# Editing a nanobody against mouse fatty acid-binding protein 5

Target, mouse fatty acid-binding protein 5: ASLKDLEGKWRLMESHGFEEYMKELGVGLALRKMAAMAKPDCIITCDGNNITVKTESTVKTTVFSCNLGEKFDETTADGRKTETVCTFQDGALVQHQQWDGKESTITRKLKDGKMIVECVMNNATCTRVYEKVQ

Starting nanobody, numbered sequentially along the chain: QLQLVESGGGLVQAGGSMRLSCAASGTISDYVMGWHRQAPGKQRELVARIATITTFYDDSVKGRFTISRDNTKNTVYLQMNSLKVEDTAVYYCAAVPLTRGRLDVGGYDYWGQGTQVTVSS

The two are predicted to dock like this:
């Protein structure tokens, strides 16, 4: 699989462990419950080594753009200000975030025609499954 | 109820290789699978774990051990290379549903009986 295989509009179909992951991030109860009900779309576009990831829901929209391997400043949906690097490794887009001496990794990979997103912080993990729109 | 059975342990010389297998009684695709070990006089510790697409390794085994899974055979493997005497332990296969979201030792719901690995110098 290549980075280009992740391009497109993706719709969330399954979510496992998202509240546990958000709790590990320090997200408060009210926001965790609201975010758990959201069914976002994820739009990924690629232009060479430049990627743009847009996450849209009725609650919130976030966007980032970056060049693979280059550190950038990211504001996350939950308000963290992170130093982030995205790389492409073993068929997966790997987004590594660092802030306040903490870190989290979000990995996106195509599997069986679906985009699997696994989020990890410390011992908390989250698996979310997206299907291609149309 | 998921049952887990480890195999492949035994005696091996330092520097050698060994592959452990863990056969599950049912479908493992919705589980995080892990290998843990317990050396004499020590507490059980995580060695490696595998979720749907991501893996984690304890620093003491990184670069030497590889965890993998075959969901069609409901089997998890631990390939152990460049074995050291300090790798001597009982190795346990463990599983926790993805829905639980916790991966520490206390978070695993199902455990096998263990298989002994002894590394001689």
């Amino acid at each position: 699989a290549s980075l280009k295989d992740l391009e497109g509009k993706w719709r969330l179909m399954e979510s496992h462990g998202f509240e546990e992951y958000m709790k590990e991030l320090g997200v408060g109860l009210a926001l965790r419950k609201m975010a758990a009900m959201a069914k976002p779309d994820c739009i990924i576009t690629c232009d060479g080594n430049n990627i743009t990831v847009k996450t849209e829901s009725t609650v919130k929209t976030t966007v980032f753009s970056c060049n693979l391997g280059e550190k950038f400043d990211e504001t996350t949906a939950d308000g963290r200000k992170t130093e982030t690097v995205c790389t492409f490794q073993d068929g997966a887009l790997v987004q590594h975030q660092q802030w306040d001496g903490k870190e989290s990794t979000i990995t996106r990979k195509l599997k069986d025609g679906k985009m699997i997103v696994e989020c990890v912080m410390n011992n908390a993990t989250c698996t979310r499954v997206y299907e291609k729109v149309q | 109820q998921l049952q887990l059975v480890e195999s492949g342990g035994g005696l091996v010389q330092a520097g050698g290789s060994m592959r452990l297998s863990c056969a599950a009684s049912g479908t493992i695709s919705d589980y995080v699978m892990g290998w843990h070990r317990q050396a004499p006089g020590k507490q059980r510790e995580l060695v490696a774990r595998i979720a749907t697409i991501t893996t984690f390794y304890d620093d003491s085994v990184k670069g030497r051990f590889t965890i993998s899974r075959d969901n069609t055979k409901n089997t998890v493997y631990l390939q152990m290379n460049s074995l050291k005497v300090e790798d001597t332990a009982v190795y346990y296969c463990a599983a926790v549903p993805l829905t639980r979201g916790r991966l520490d030792v206390g978070g695993y719901d199902y455990w096998g009986q263990g298989t002994q690995v002894t590394v001689s110098s």

Every structure here is a computed model, and every binding outcome is a prediction rather than a measurement.

## Step 1: I53Y, L98I, T99K

Versus the starting design, our current lead, the I53Y/L98I/T99K variant is probably the weaker binder. In the lead, I53 of CDR2 rests against target T107, K109, I116 and E118, and its backbone hydrogen-bonds to E118. In CDR3, L98 grazes target H16 and T127, while T99 leans on H16. The variant cannot be placed reliably on the target, so we have no new contacts to read and cannot single out an edit.

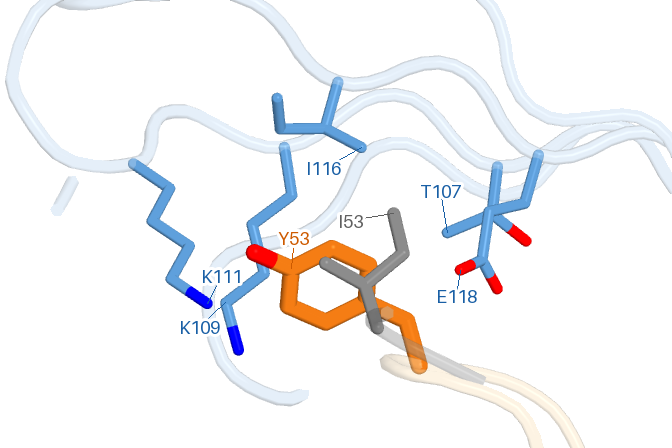
I53Y, with the old side chain gray, the new one orange, and target T107, K109, K111, I116 and E118 blue. Throughout, dashed lines are the polar contacts of just the one model drawn; the text goes by what most predictions agree on, which may be fewer bonds.

## Step 2: T54V, G101A, L103Y

The set T54V, G101A and L103Y is predicted to underperform the current lead. Binder T54, in CDR2, hydrogen-bonds to target E118 through its backbone and its hydroxyl, a group valine lacks. In CDR3, G101 and L103 pair backbone to backbone with target T125 and N123, respectively, a close approach that extra bulk could disturb. Either loop could be responsible, since the model finds no convincing binding mode.

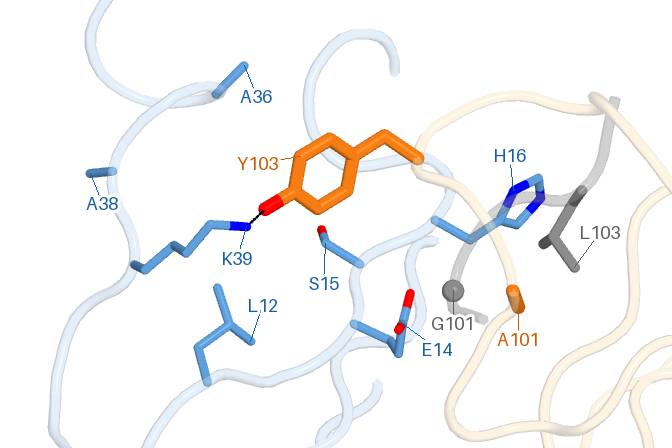
L103Y and G101A, with the old binder overlaid on the new pose, near target L12, E14, H16 and K39.

## Step 3: T99S, G107A

Predicted binding strength for the T99S/G107A variant is far higher than for the current lead. Both edits lie in CDR3. S99 only brushes target H16 and G17, where threonine sat against H16, and binder position 107 makes no lasting contact before or after.

The gains appear nearby: binder L98 now settles onto target H16 and T127, and binder R102 onto target E20. The loop may be seating itself better, though we cannot say which edit allows it. Both are carried forward.

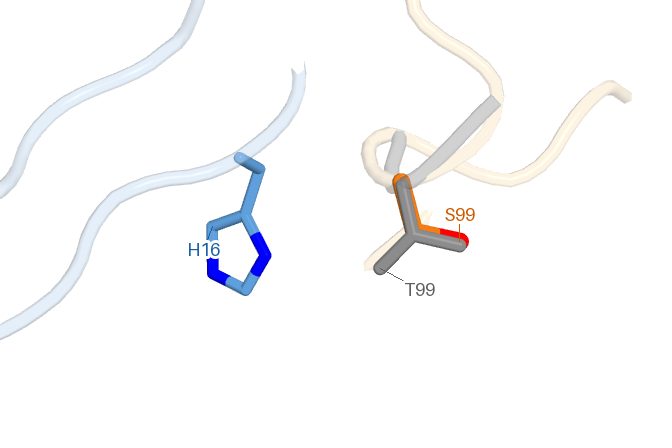
T99S beside target H16.

## Step 4: I53V, G101L

Relative to the current lead, I53V with G101L greatly weakens the predicted association. The lead's I53 lies across target T107, R108, K109, I116 and E118, and its G101 bonds to the backbone of target T125. Valine trims the former by one carbon, whereas leucine adds a whole side chain to the latter and restricts its backbone. The glycine edit is chemically more drastic, but there is no dependable complex to show what happens.

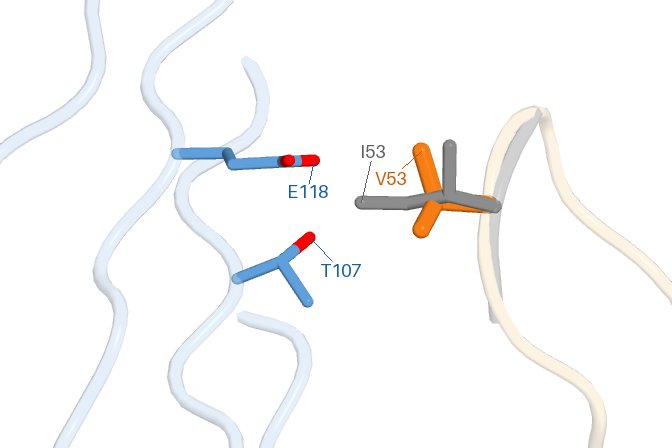
I53V, with the old binder overlaid on the new pose, near target T107 and E118.

## Step 5: A51T, T52V, D104Q

The predicted effect of A51T, T52V and D104Q on binding is negative. In CDR2, T51 gains a hydrogen bond to target E118, but V52 gives up the hydroxyl that bonded there. V52 keeps its backbone bond to E118 and adds one to target K111, while binder T54 loses its backbone bond to E118 and its contact with target T107.

In CDR3, Q104 touches target N123 without the aspartate's hydrogen bond. A new salt bridge from binder R102 to target E20 apparently cannot offset these losses.

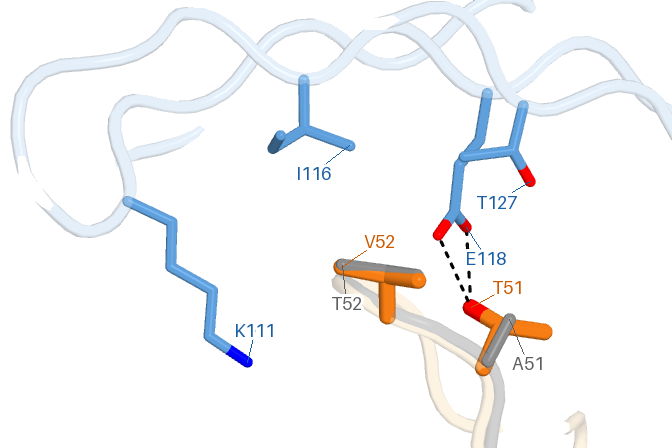
T52V and A51T among target K111, I116, E118 and T127.

## Step 6: G101L, L103H

Versus the current lead, the G101L/L103H variant is probably a much weaker binder. Both positions hold the CDR3 backbone against the target's, at T125 and N123, and the L103 side chain also covers T125. The variant's placement is uncertain. Every replacement of binder G101 so far has ended this way, which suggests a need for glycine, although each came with other edits.

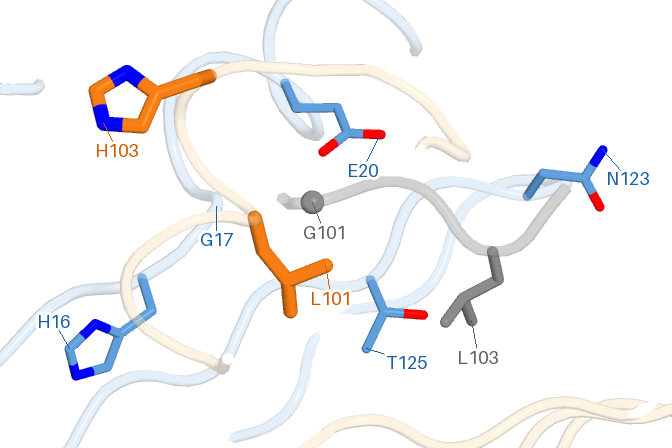
G101L and L103H with target H16, G17, E20, N123 and T125.

## Step 7: I53R

I53R is predicted to underperform the current lead by a wide margin. Isoleucine offers a compact, nonpolar surface to target I116 and the neighbouring side chains. Arginine could in principle pair with target E118, but it also brings a long, positive side chain toward target K109. No trustworthy pose emerges, so a mismatch of size or charge remains an inference.

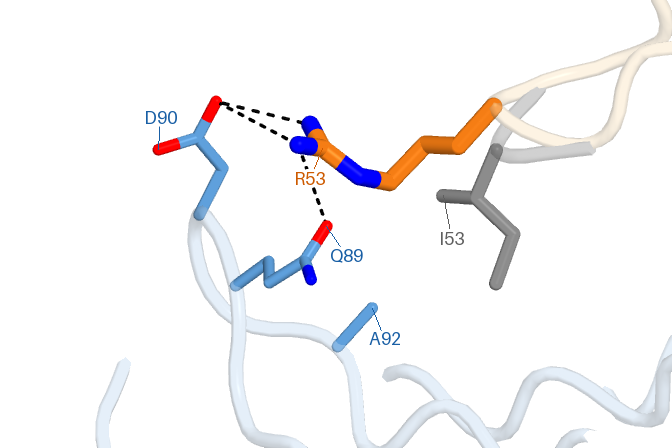
I53R, with the old binder overlaid on the new pose, near target Q89, D90 and A92.

## Step 8: A51L, I53V

Computed binding strength for the A51L/I53V variant is about level with the current lead. Binder L51 lies against target E118 and T125, where alanine hardly reached E118. V53 keeps the backbone bond to E118 and trades target T107 and R108 for K111. Meanwhile, binder T54 leaves T107, and binder D30 approaches the like-charged target E14. Gains and losses seem to cancel, and the lead stays. Since valine is tolerated here, G101L becomes the likelier cause in step 4.

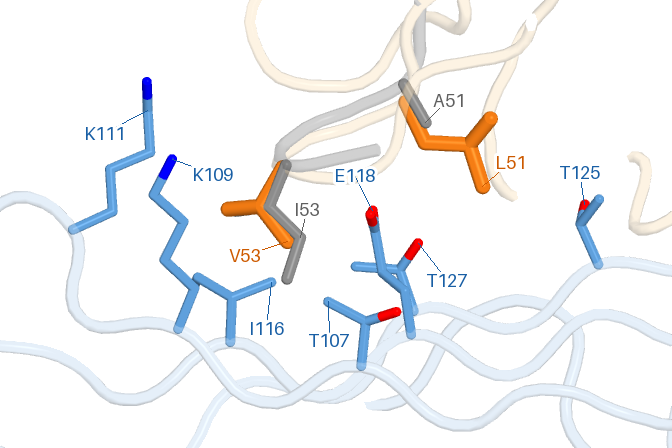
I53V and A51L among target K109, K111, I116, E118 and T125.

## Step 9: R102I

Relative to the current lead, R102I weakens the modelled association. This CDR3 arginine reaches a target helix, lying along E20 and forming a salt bridge with E24. Isoleucine touches target E20 and A124 but has no charge to offer E24. Its neighbours loosen too: binder L103 comes off target T125, and binder D104 lets go of target N123. The arginine may therefore steady the loop as well as supply charge.

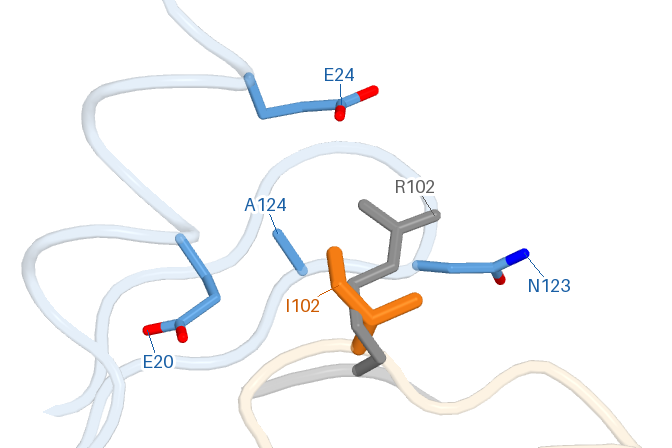
R102I with target E20, E24, N123 and A124.

## Step 10: A51H, I53F

The computed effect of A51H and I53F on binding is strongly negative. Binder H51 gains a hydrogen bond to target T125, and binder R49 gains bonds to target N122 and N123. F53 covers much the same patch as isoleucine but loses the backbone bond to target E118. Binder T52, T54 and L98 also lift off target I116, T107 and H16, respectively. Together, the rings may wedge the loops out of position despite the added hydrogen bonds.

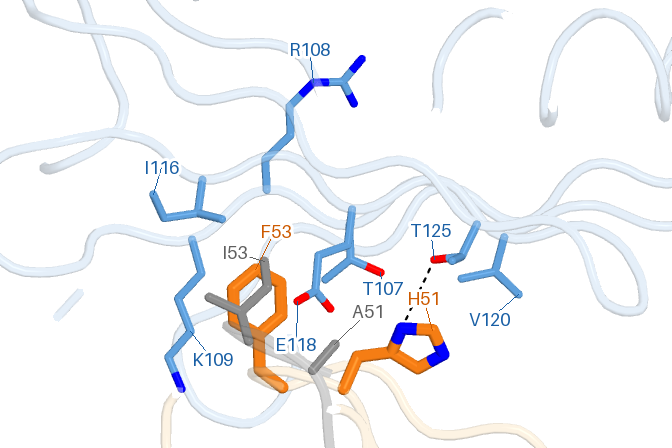
I53F and A51H among target T107, K109, I116, E118 and T125.

## Step 11: I53V, F56Y, R100K

Versus the current lead, the I53V/F56Y/R100K variant is probably a slightly stronger binder. V53 again exchanges target T107 and R108 for K111 and retains its backbone bond to E118. Position 56 in CDR2 has no persistent contact either way, and K100 in CDR3 skims target E20 as arginine did. Binder D104 loses its hydrogen bond to target N123. The contacts do not explain the small gain, but all three edits go forward.

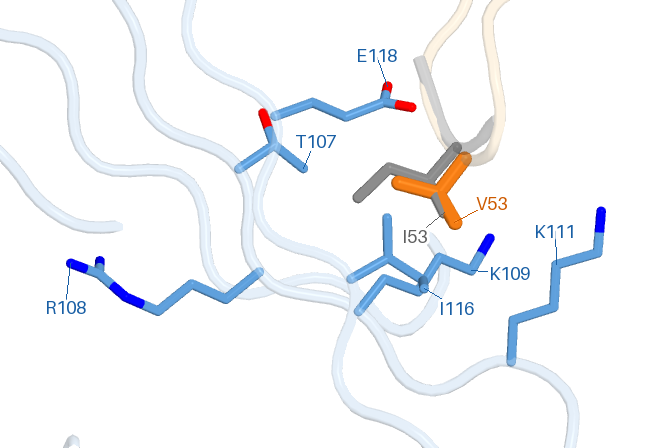
I53V against target T107, R108, K109, K111, I116 and E118.

## Step 12: V53Y

V53Y is expected to fall far short of the current lead. Valine fits against target K109, K111, I116 and E118, whereas with tyrosine the model cannot settle on an arrangement. Unlike step 1, this isolates the tyrosine. Taken with the arginine and phenylalanine variants, it suggests that this patch of target sheet suits a compact, branched aliphatic side chain and little more.

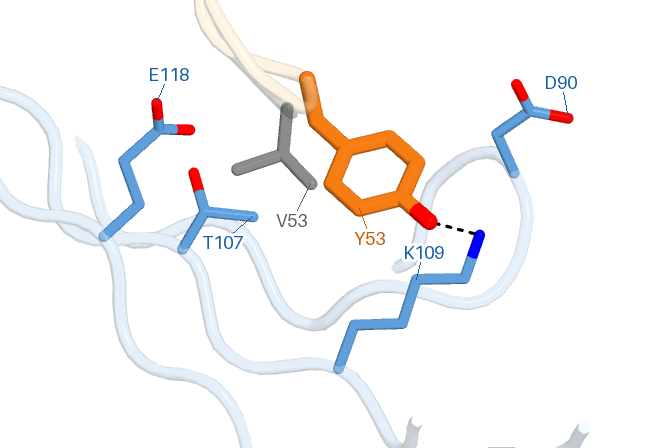
V53Y, with the old binder overlaid on the new pose, near target D90, T107, K109 and E118.

## Step 13: S99L

Modelled binding strength for the S99L variant is far lower than for the current lead. Serine makes only glancing contact with target H16 and G17, yet replacing it leaves the nanobody without a well-defined position. Leucine may change how CDR3 folds or approaches the target, though the contacts cannot tell us. Light contact evidently does not make a position free to vary.

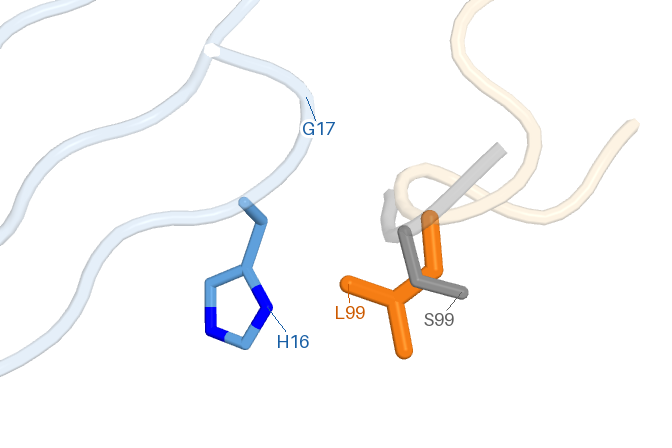
S99L beside target H16 and G17.

## Step 14: L103T

Relative to the current lead, L103T strengthens the predicted association. Threonine gives up leucine's packing against target N123 and T125, keeps the backbone pairing with N123, and adds a hydrogen bond from its hydroxyl to that residue's backbone. Binder D104 recovers its bond to N123, and binder R49 bonds to the backbone of target N122.

This target loop seems to suit a small polar partner, enough to outweigh the contacts lost by binder V53 with target K111 and by binder T54 in packing against E118. L103T joins the lead.

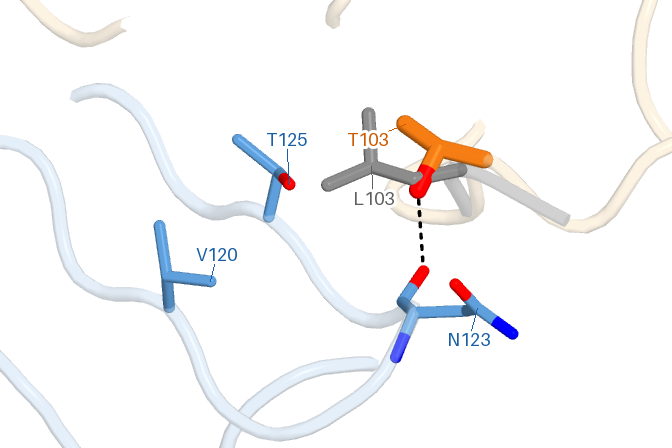
L103T with target V120, N123 and T125.

## Step 15: R102Y

The expected effect of R102Y on binding is strongly negative. Like isoleucine before it, tyrosine touches target E20 and A124 but forfeits the salt bridge to E24, and binder D104 again loses its hydrogen bond to target N123. Binder T54 and L98 also slip off target T107 and T127. Both uncharged replacements, each tested alone, suggest that packing cannot stand in for arginine's charge and reach.

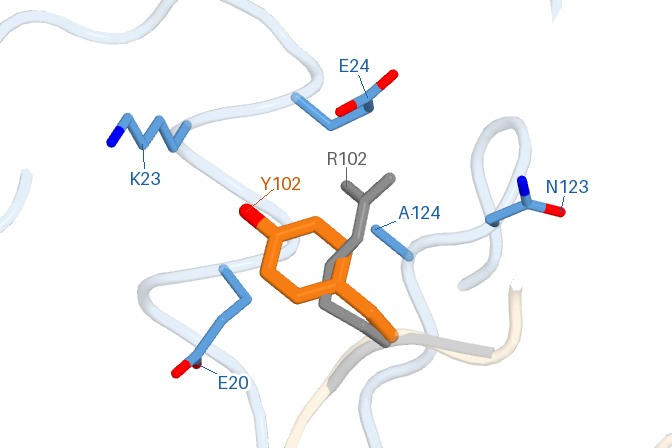
R102Y with target E20, K23, E24, N123 and A124.

## Step 16: S99Y, D104S

Versus the current lead, the S99Y/D104S variant is probably the weaker binder. S104 stays against target N123 but lacks the aspartate's hydrogen bond, and binder R102 leaves N123 while gaining a salt bridge to target E20. Y99 merely grazes target H16 and G17, as serine did. The looser hold on N123 is a plausible cause, though the edits cannot be separated. Because the pose survives tyrosine at 99, bulk alone does not explain step 13.

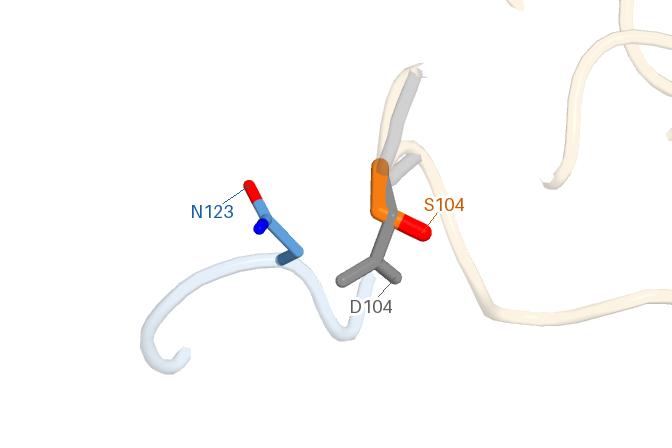
D104S beside target N123.

## Step 17: Y56F, L98Y, T103Y

The set Y56F, L98Y and T103Y is predicted to trail the current lead by a long way. F56 just reaches target N122, and Y98 keeps target H16 but no longer spans to T127. Y103 retains the backbone pairing and lies on target T125, but loses threonine's side-chain bond to the N123 backbone. Binder R102 also stops packing against target E20 and N123. CDR2 gains some contact, so the cost probably lies in a poorer CDR3 fit.

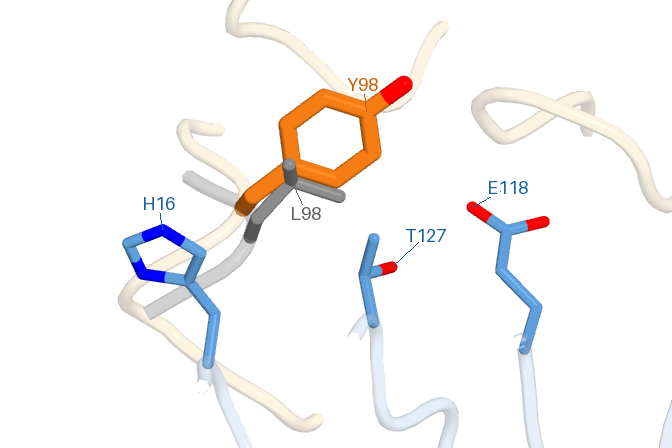
L98Y with target H16, E118 and T127.

## Step 18: A51G, L98I, T103Y

Predicted binding strength for the A51G/L98I/T103Y variant is far lower than for the current lead. Glycine removes a methyl group lying lightly against target E118 and T125, isoleucine reshapes the side chain spanning target H16 and T127, and tyrosine replaces the threonine bonded to target N123. The resulting complex is too uncertain to interpret, so blame cannot be assigned.

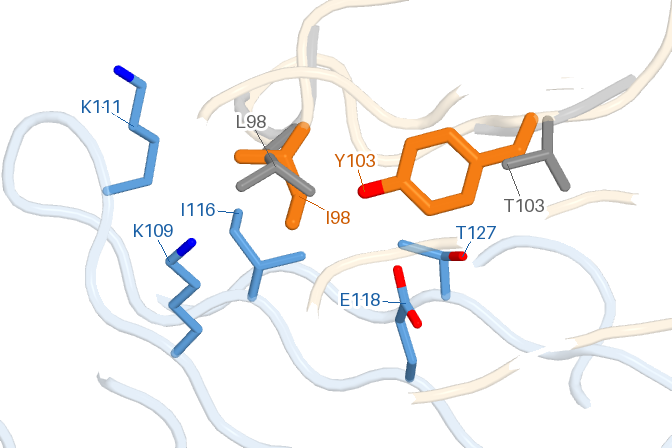
L98I and T103Y, with the old binder overlaid on the new pose, near target K109, K111, I116, E118 and T127.

## Step 19: T52K, T54Q, D104I

Relative to the current lead, T52K, T54Q and D104I greatly weaken the computed association. The short CDR2 threonines that clasp target E118 become long, flexible residues, and isoleucine's side chain cannot reproduce the aspartate's hydrogen bond to target N123. No credible docking results. Disrupting polar anchors in both loops at once is a reasonable explanation, but an unconfirmed one.

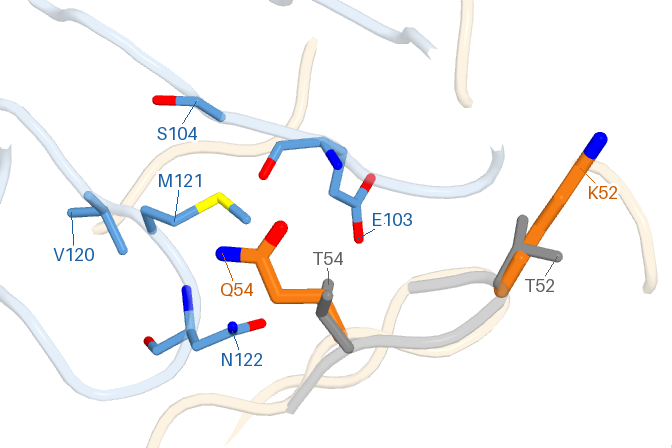
T54Q and T52K, with the old binder overlaid on the new pose, near target E103, S104, V120, M121 and N122.

## The resulting design

The best design is the lead from step 14, which carries I53V, F56Y, T99S, R100K, L103T and G107A. It is predicted to bind far better than the starting nanobody, and its interface is modelled with confidence.

Its sequence: QLQLVESGGGLVQAGGSMRLSCAASGTISDYVMGWHRQAPGKQRELVARIATVTTYYDDSVKGRFTISRDNTKNTVYLQMNSLKVEDTAVYYCAAVPLSKGRTDVGAYDYWGQGTQVTVSS

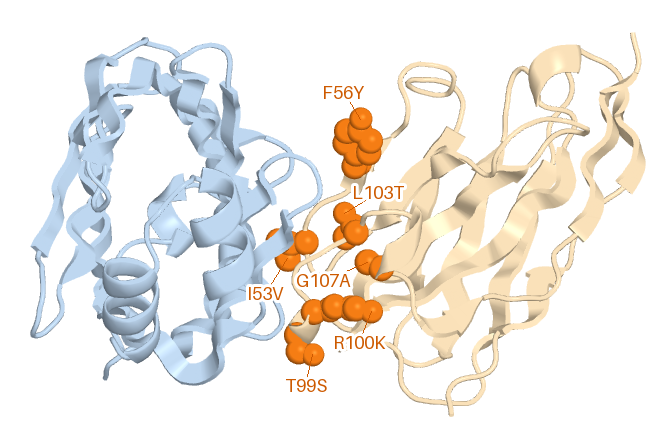
The whole final complex, with the target pale blue, the binder pale orange, and side chains that differ from the start as orange spheres.

## What this target wants from a binder

In CDR2, the predictions favor short side chains gathered around target E118. Binder T52 and T54 bond to it through hydroxyl and backbone, while valine or isoleucine at 53 adds a backbone bond and covers target K109 and I116. Aromatic residues and arginine at 53 are best avoided.

In CDR3, they favor keeping L98 across target H16 and T127, and G101 paired with target T125, although neither was edited alone. The evidence is more direct for arginine at 102, which bridges to target E24, and for threonine at 103, which bonds to the backbone of target N123. Binder D104 and R49 complete the polar network around target N122 and N123. The large gain comes with binder S99 and A107 together, despite their scant contact, and leucine at 99 is strongly disfavored.

Overall, the predictions favor compact side chains that preserve the backbone hydrogen bonds, with one long, positive side chain reaching the acidic helix. They argue against trading those polar anchors for bulk, even when the larger residue makes new contacts.